A tyrosine in a loop of the target, with lysines nearby and a stretch of aromatic and aliphatic side chains beyond, was the landmark of this binding site. The target was a flavodoxin-like domain-containing protein from Bacillota, possibly a single domain of it, and the binder was a helical minibinder of 73 residues. All structures and effects on binding described here were predicted by a model, not measured in a laboratory.

Target sequence: MFPLFALWVAYCRYLIIKEEWIVKSVIIYATKYGAAEKAANMLKEKLKGQVTMVNLTKEKVPSLEEYDNVILGGSIYVGKIQKQLTNYIKANLPELLKKRTGLFICAALNEPEKLIKELSDAFPEELANKAVAKEVFGYEFSFEKMGFIDKMMTKSIVGIKSSISSLEKETIEKFAEAMNS

Starting binder sequence: ESPETRRLRRRARELHHELVVALTERGGHDMELEEEGTEEARQNLDDAKARVMDVAQQYAGTLAELAAAEAAD

In silico complex, binder last:
């Protein structure tokens, strides 16, 4: 039977080793009116380990070598996704296919078949087939992300509301659970 | 609650949906203008902005009527 002190030391070593293997995730997103950014922030709160967020409209993506999980997401407006995301995926597809990936879109569609088509059209088939998680997170339109004149006119008419939003919290949580497993 | 309050709630939900659709369509025309830069793309964006404003005005008006109707109930 082990002495109690030896069991304590072994347990402490186990905890130290476990902490040294912290999962690293990167969320790479493109957003026009803030939907994908807000969804990425909500997802980050549910992901375990270290999470880095990269906005393709503002930054260059660091090397993917250090990340265990790569999550790619964007907003879709009438079947259009921002080209920054599409171009990044095309340029980096071989590397992305080697990673554990999650894919999301933010879209405001009522018909499930259109949502499925929007999701499938957003990403290369090879990447989508390999992804651990693929979901539609809903939508948000932040008036503060719009042009100055448009923001003033829309906000004045709709009142003080800063956004119109229907982000799918439960879907984001399930996506995070899949990535965390 | 009164039948008018129910009607206004239904109309508000309809206009909320129409506003979301209009904002989505505007977003698509924003991206089209960024990609193409044509006068046609600019005109399409301007038309989409006008549609958003029209729907937003109807929505704001309906919300004001709904608030008044709820206060009377």
């Amino acid at each position: 039977m082990f002495p109690l002190f030896a069991l304590w030391v072994a347990y402490c070593r186990y905890l130290i080793i476990k902490e040294e293997w912290i999962v690293k995730s990167v969320i790479i997103y493109a957003t026009k009116y803030g939907a994908a950014e807000k969804a990425a922030n909500m997802l980050k709160e549910k992901l375990k380990g270290q999470v880095t967020m990269v906005n393709l409209t503002k930054e260059k993506v660091p090397s993917l070598e250090e990340y265990d999980n790569v999550i790619l997401g964007g907003s879709i407006y009438v079947g259009k996704i921002q080209k920054q995301l599409t171009n990044y995926i095309k340029a980096n597809l071989p590397e992305l296919l080697k990673k554990r990936t999650g894919l999301f879109i933010c879209a405001a569609l009522n018909e499930p078949e259109k949502l499925i088509k929007e999701l499938s059209d957003a990403f290369p088939e090879e990447l989508a087939n390999k992804a651990v998680a693929k979901e539609v997170f809903g939508y948000e339109f932040s008036f503060e992300k719009m042009g100055f004149i448009d923001k003033m006119m829309t906000k004045s008419i709709v009142g003080i509301k800063s956004s119109i939003s229907s982000l799918e919290k439960e879907t984001i949580e399930k996506f995070a659970e899949a990535m965390n497993s | 609650e009164s039948p008018e309050t129910r009607r206004l709630r239904r109309r508000a939900r309809e206009l909320h949906h129409e506003l979301v659709v209009a904002l989505t369509e505007r977003g698509g025309h924003d991206m089209e203008l960024e990609e193409e830069g044509t006068e046609e793309a600019r005109q399409n964006l301007d038309d989409a902005k006008a549609r958003v404003m029209d729907v937003a005005q109807q929505y704001a008006g309906t919300l004001a009527e709904l608030a008044a109707a709820e206060a009377a109930d």

In the starting model, the binder's first helix ran from Ile164 and Tyr139 of the target, past that loop tyrosine, Tyr77, to Lys32 and Lys83. Its second helix rested against the target's Met153 and Ile157. Each mutant was compared with the parent sequence, meaning the best design at that point.

## Mutant 1: Asp30

Changing the binder's aspartate 30 to alanine was predicted to be deleterious. In the first helix, the aspartate had lain against the target's Lys32 and hydrogen-bonded to its Tyr33. Alanine cannot make that side-chain bond, which may explain the loss, although the mutant could not be placed reliably on the target.

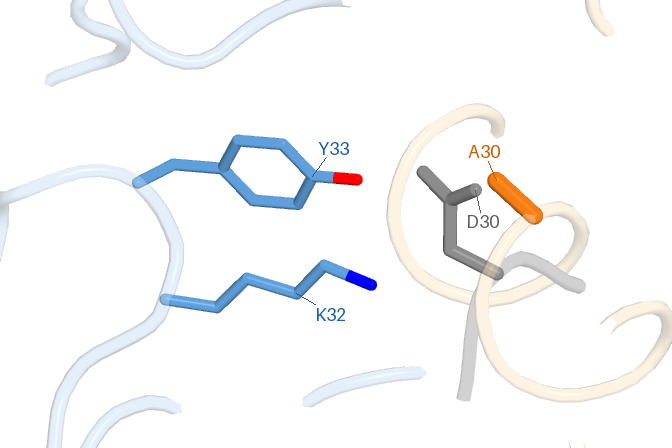
Aspartate 30 to alanine, with the old side chain in gray, the new one in orange and the target's Lys32 and Tyr33 in blue. The close-ups each come from a single predicted structure, whose polar contacts are dashed; a bond that most other predictions lack is treated as absent in the text.

## Mutant 2: Gly27

Predicted affinity stayed about level on changing glycine 27 to tyrosine. This first-helix glycine had only grazed the target's Tyr33 and Tyr77. The mutant's binding arrangement was uncertain, so no contacts could be assigned to the new ring, and glycine was retained.

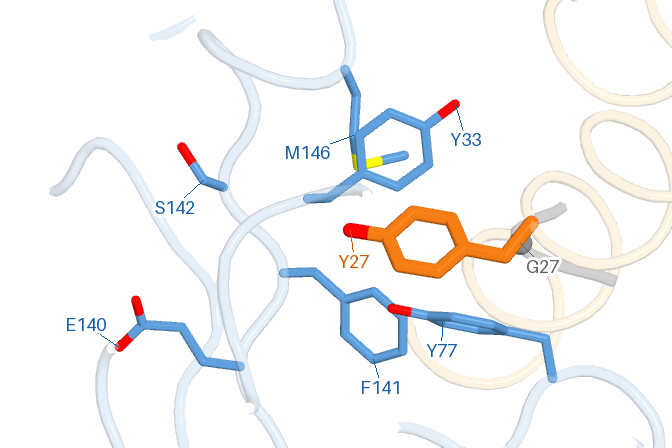
Glycine 27 to tyrosine, shown with target residues including Tyr33, Tyr77, Phe141 and Met146.

## Mutant 3: Glu32

The replacement of glutamate 32 to tryptophan came out behind in the prediction. The glutamate, also in the first helix, had been in marginal contact with the target's Lys80. Exchanging a negative charge near that lysine for a bulky ring may have been costly, but no dependable model of the complex emerged to confirm it.

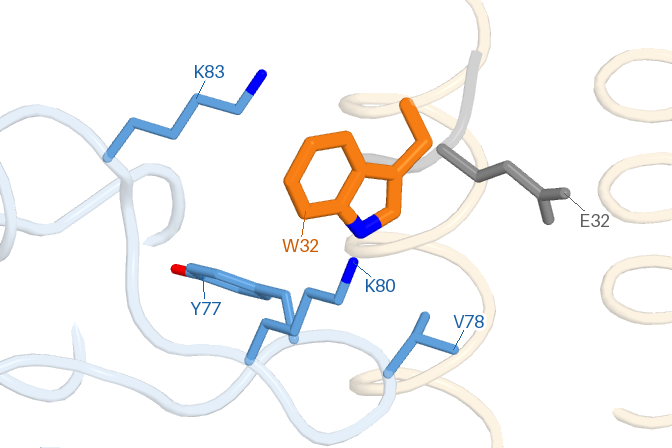
Glutamate 32 to tryptophan, with Tyr77, Val78, Lys80 and Lys83 of the target.

## Mutant 4: Val20

Valine 20 to isoleucine, in the first helix, was predicted to be neutral. The larger side chain kept valine's packing against the target's Tyr139 and also reached Ile164 and Ser166. Elsewhere, binder Asp30 gained a salt bridge to target Lys32, while binder Met31 lost contact with target Lys80. The rearrangements brought no net advantage, and the parent sequence was kept.

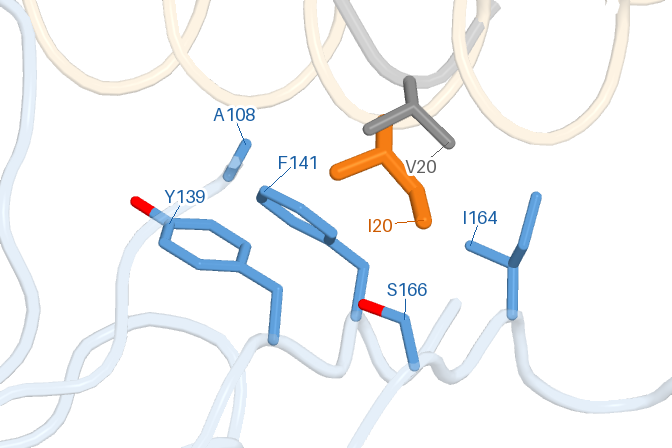
Valine 20 to isoleucine, among target residues including Tyr139, Ile164 and Ser166.

## Mutant 5: Gln57

In the second helix, changing glutamine 57 to valine decreased predicted affinity. The glutamine had only brushed the target's Ile157, and the mutant's position on the target was unresolved, so contacts did not explain the result. Valine's branched side chain is relatively unfavorable in helices, which may have contributed.

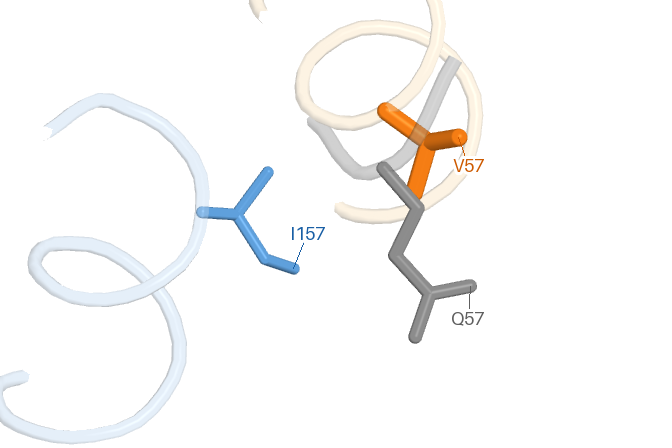
Glutamine 57 to valine, with the target's Ile157.

## Mutant 6: Glu35

Glutamate 35 to alanine was predicted to be deleterious. The glutamate had rested against the target's Lys83 from the first helix. Alanine offers neither its reach nor its complementary charge, a plausible cause, though the modelled complex was too uncertain to inspect.

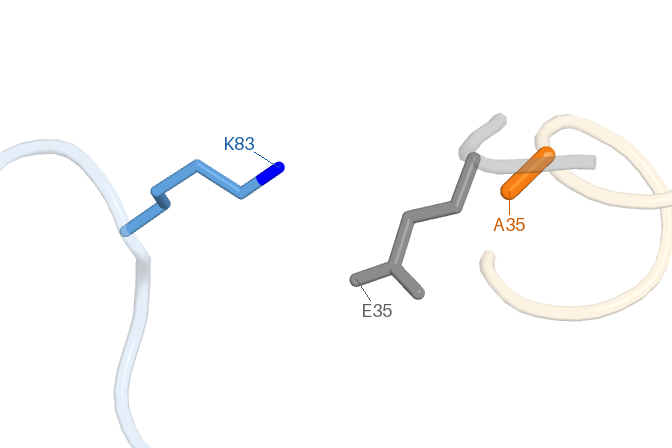
Glutamate 35 to alanine, with the target's Lys83.

## Mutant 7: Gln57

With glutamine 57 changed to asparagine, the design came out behind in the prediction. The amide was preserved on a shorter side chain, but no trustworthy placement showed what became of the light contact with target Ile157. Asparagine, like valine, favors helices less than glutamine does, so a less stable second helix would fit both results.

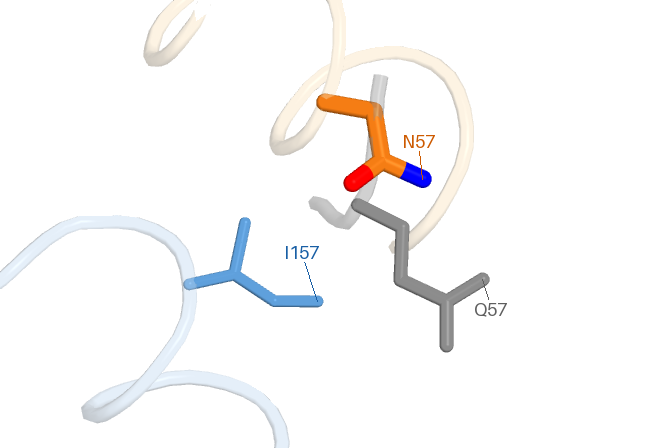
Glutamine 57 to asparagine, with Ile157 of the target.

## Mutant 8: Glu35

Predicted affinity decreased on changing glutamate 35 to lysine. This put a positive charge where glutamate had met the target's Lys83, and the binding geometry was again in doubt. Since alanine had also fallen behind, loss of the negative charge was the simplest shared explanation.

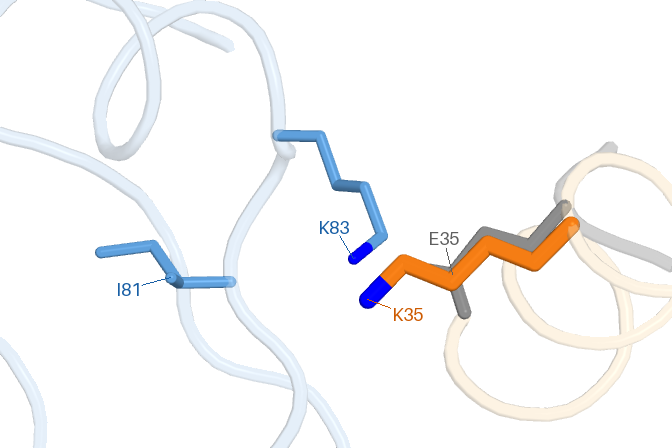
Glutamate 35 to lysine, laid onto the earlier design's pose, with the target's Ile81 and Lys83.

## Mutant 9: Thr24

Threonine 24 to asparagine increased predicted affinity by a large margin. The threonine had packed against the target's Tyr77 from the first helix, whereas asparagine lightly touched Ile76, Tyr77, Val78, Ala108, Leu109 and Phe141. Nearby, binder Leu23 gained packing against target Ile164, binder Arg26 a hydrogen bond to the backbone of target Met146, and binder Asp30 a salt bridge to target Lys32.

Asparagine's own faint contacts hardly accounted for so large an effect. Removing threonine's branch next to the backbone may have let the helix settle more favorably against the site. This mutant became the parent sequence.

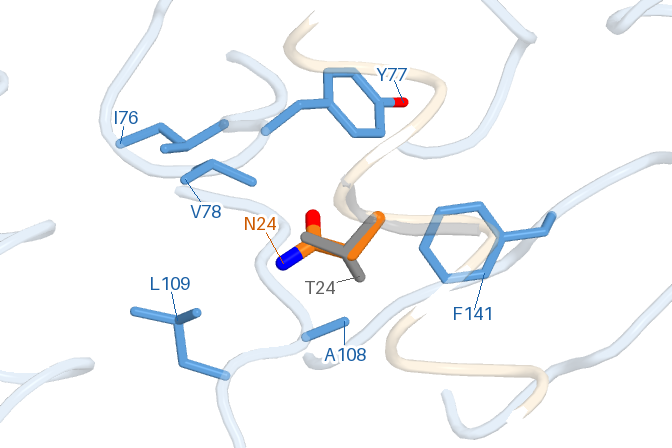
Threonine 24 to asparagine, with the target's Ile76, Tyr77, Val78, Ala108, Leu109 and Phe141.

## Mutant 10: His16

Histidine 16 to lysine came out behind the new parent sequence in the prediction. The histidine ring had packed against Ile164 in a target strand, which lysine only skimmed. Binder His17, Leu23 and Met31 also lost packing against target Asn110, Ile164 and Lys32, respectively, although binder Glu32 gained contact with target Lys80. A flexible, charged chain probably covered the isoleucine less well than a flat ring.

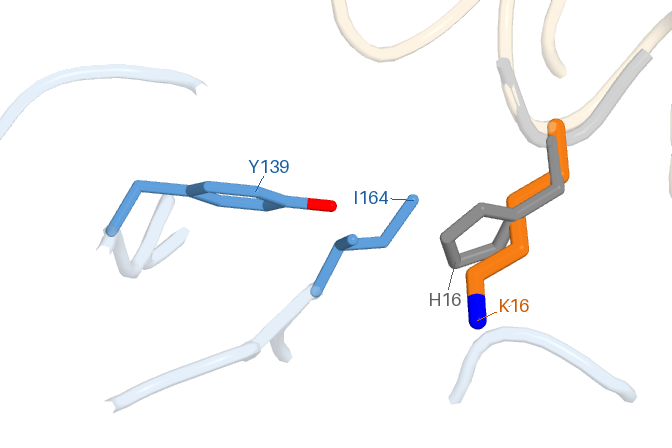
Histidine 16 to lysine, with Tyr139 and Ile164 of the target.

## Mutant 11: Leu19

Changing leucine 19 to glutamate left predicted affinity essentially unchanged. Glutamate maintained this first-helix contact with the target's Ile164 and added Phe143, while binder Leu23 traded target Ile164 for Phe148. The extra packing may have been offset by placing a charge beside hydrophobic residues. Leucine stayed.

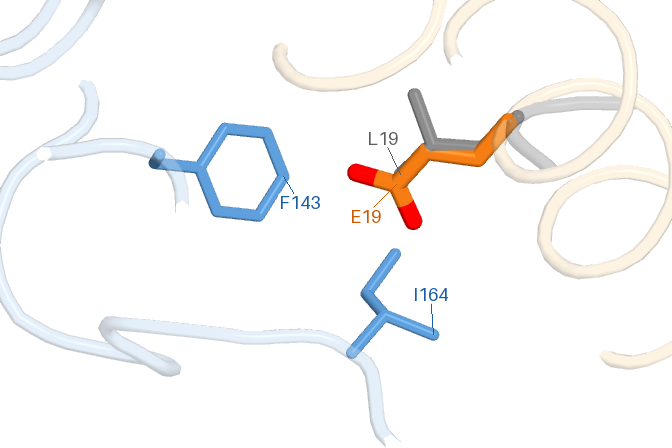
Leucine 19 to glutamate, with the target's Phe143 and Ile164.

## Mutant 12: Gly28

Glycine 28 to histidine was predicted to be beneficial. Lacking a side chain, glycine had scarcely reached the target's Tyr77 and Lys80. Histidine packed against Tyr77, Val78 and Lys80 and hydrogen-bonded to the backbone of Tyr77 and Val78. Along the same helix, binder Asn24 now packed against target Val78, and binder Glu32 against target Lys80.

Loops often leave backbone groups free for hydrogen bonding, and a polar ring probably suited this one by pairing with them while filling space. The replacement was carried forward alongside Asn24.

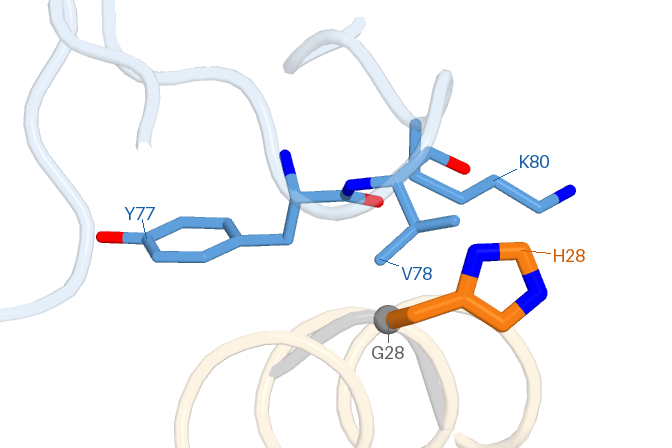
Glycine 28 to histidine, with the target's Tyr77, Val78 and Lys80.

## Mutant 13: Ala56

Predicted affinity decreased sharply on changing alanine 56 to leucine. In the parent sequence, this second-helix alanine had made only glancing contact with the target's Ser156, Ile157 and Ile160. Leucine pressed against Thr154 and Ile157. That closer packing did not itself explain the drop, but the added bulk may have disturbed how the helix sat.

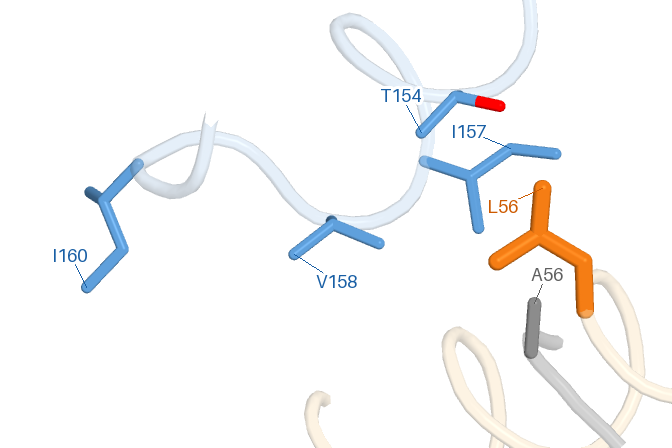
Alanine 56 to leucine, with Thr154, Ile157, Val158 and Ile160 of the target.

## Mutant 14: Glu32

Glutamate 32 to aspartate was neutral in the prediction. Aspartate kept the packing against target Lys80 and added a salt bridge to it. Together with the earlier tryptophan result, this suggested that negative charge mattered more here than exact geometry. The parent sequence kept its glutamate.

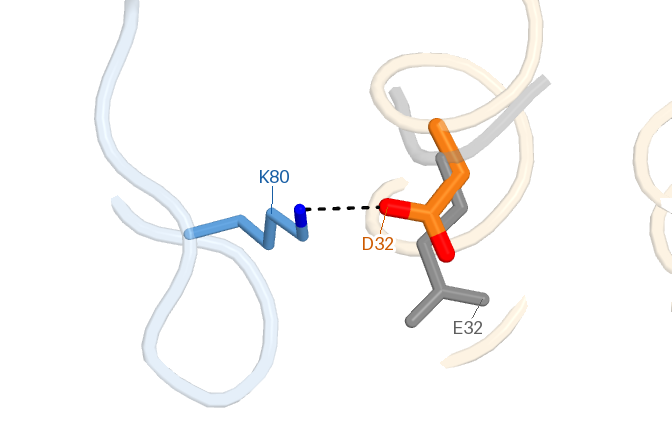
Glutamate 32 to aspartate, with the target's Lys80.

## Mutant 15: Arg26

Arginine 26 to phenylalanine came out ahead in the prediction and was kept. From the first helix, arginine had hydrogen-bonded to the target's Tyr33 and the backbone of Met146 while packing against Met146 and Phe148. Phenylalanine retained only the packing, and binder Lys49 came close to the like-charged target Lys151. A rigid, nonpolar ring apparently suited the methionine and phenylalanine well enough to outweigh those costs.

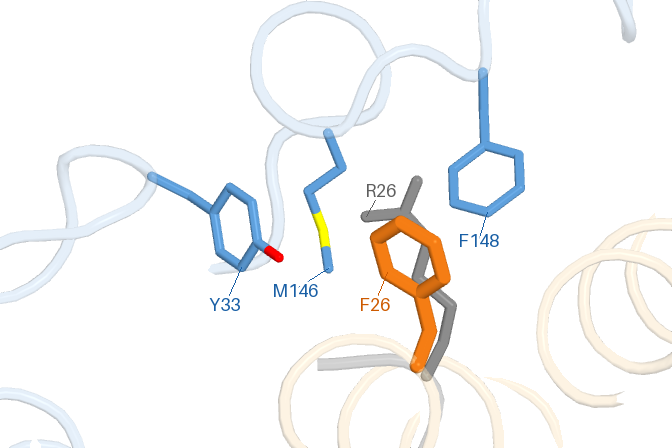
Arginine 26 to phenylalanine, with the target's Tyr33, Met146 and Phe148.

## The resulting design

The best design combined threonine 24 to asparagine, glycine 28 to histidine and arginine 26 to phenylalanine. It came out far ahead of the start in the prediction, with a confidently modelled interface.

Final binder sequence: ESPETRRLRRRARELHHELVVALNEFGHHDMELEEEGTEEARQNLDDAKARVMDVAQQYAGTLAELAAAEAAD

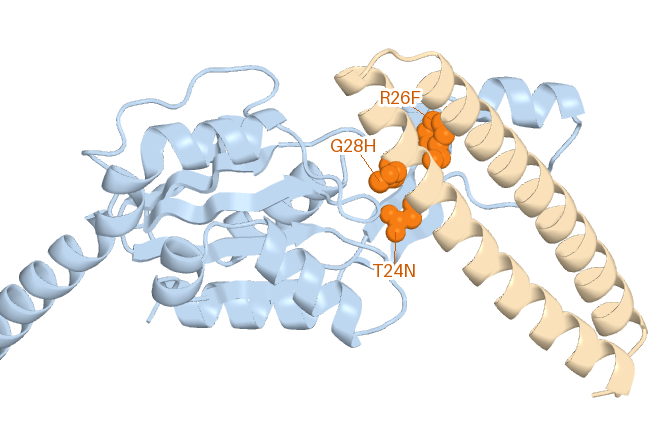
The final complex, with the target in pale blue, the binder in pale orange and the side chains that differ from the start as orange spheres.

The predictions favored a first helix with rings and nonpolar side chains facing the target's hydrophobic surface: binder His16 and Leu19 against Ile164, Val20 against Tyr139, Leu23 against Phe141 and Phe143, and Phe26 against Met146 and Phe148. At the target's Tyr77 loop, they favored asparagine at binder position 24 and a hydrogen-bonding ring at 28, with Met31 packed alongside. Acidic residues at binder positions 30, 32, 34 and 35 complemented the target's Lys32, Lys80 and Lys83. The second helix added packing, including Met53 against target Phe148 and Tyr59 against target Ile160. The roles of binder positions 23, 31, 34, 53 and 59 rested on modelled contacts alone.

The predictions disfavored removing the acids at binder positions 30, 32 or 35, placing lysine at 16, enlarging alanine 56 to leucine, and putting poorer helix formers at 57. Extra contacts alone did not ensure a predicted gain, as the replacements at 19, 20 and 56 showed.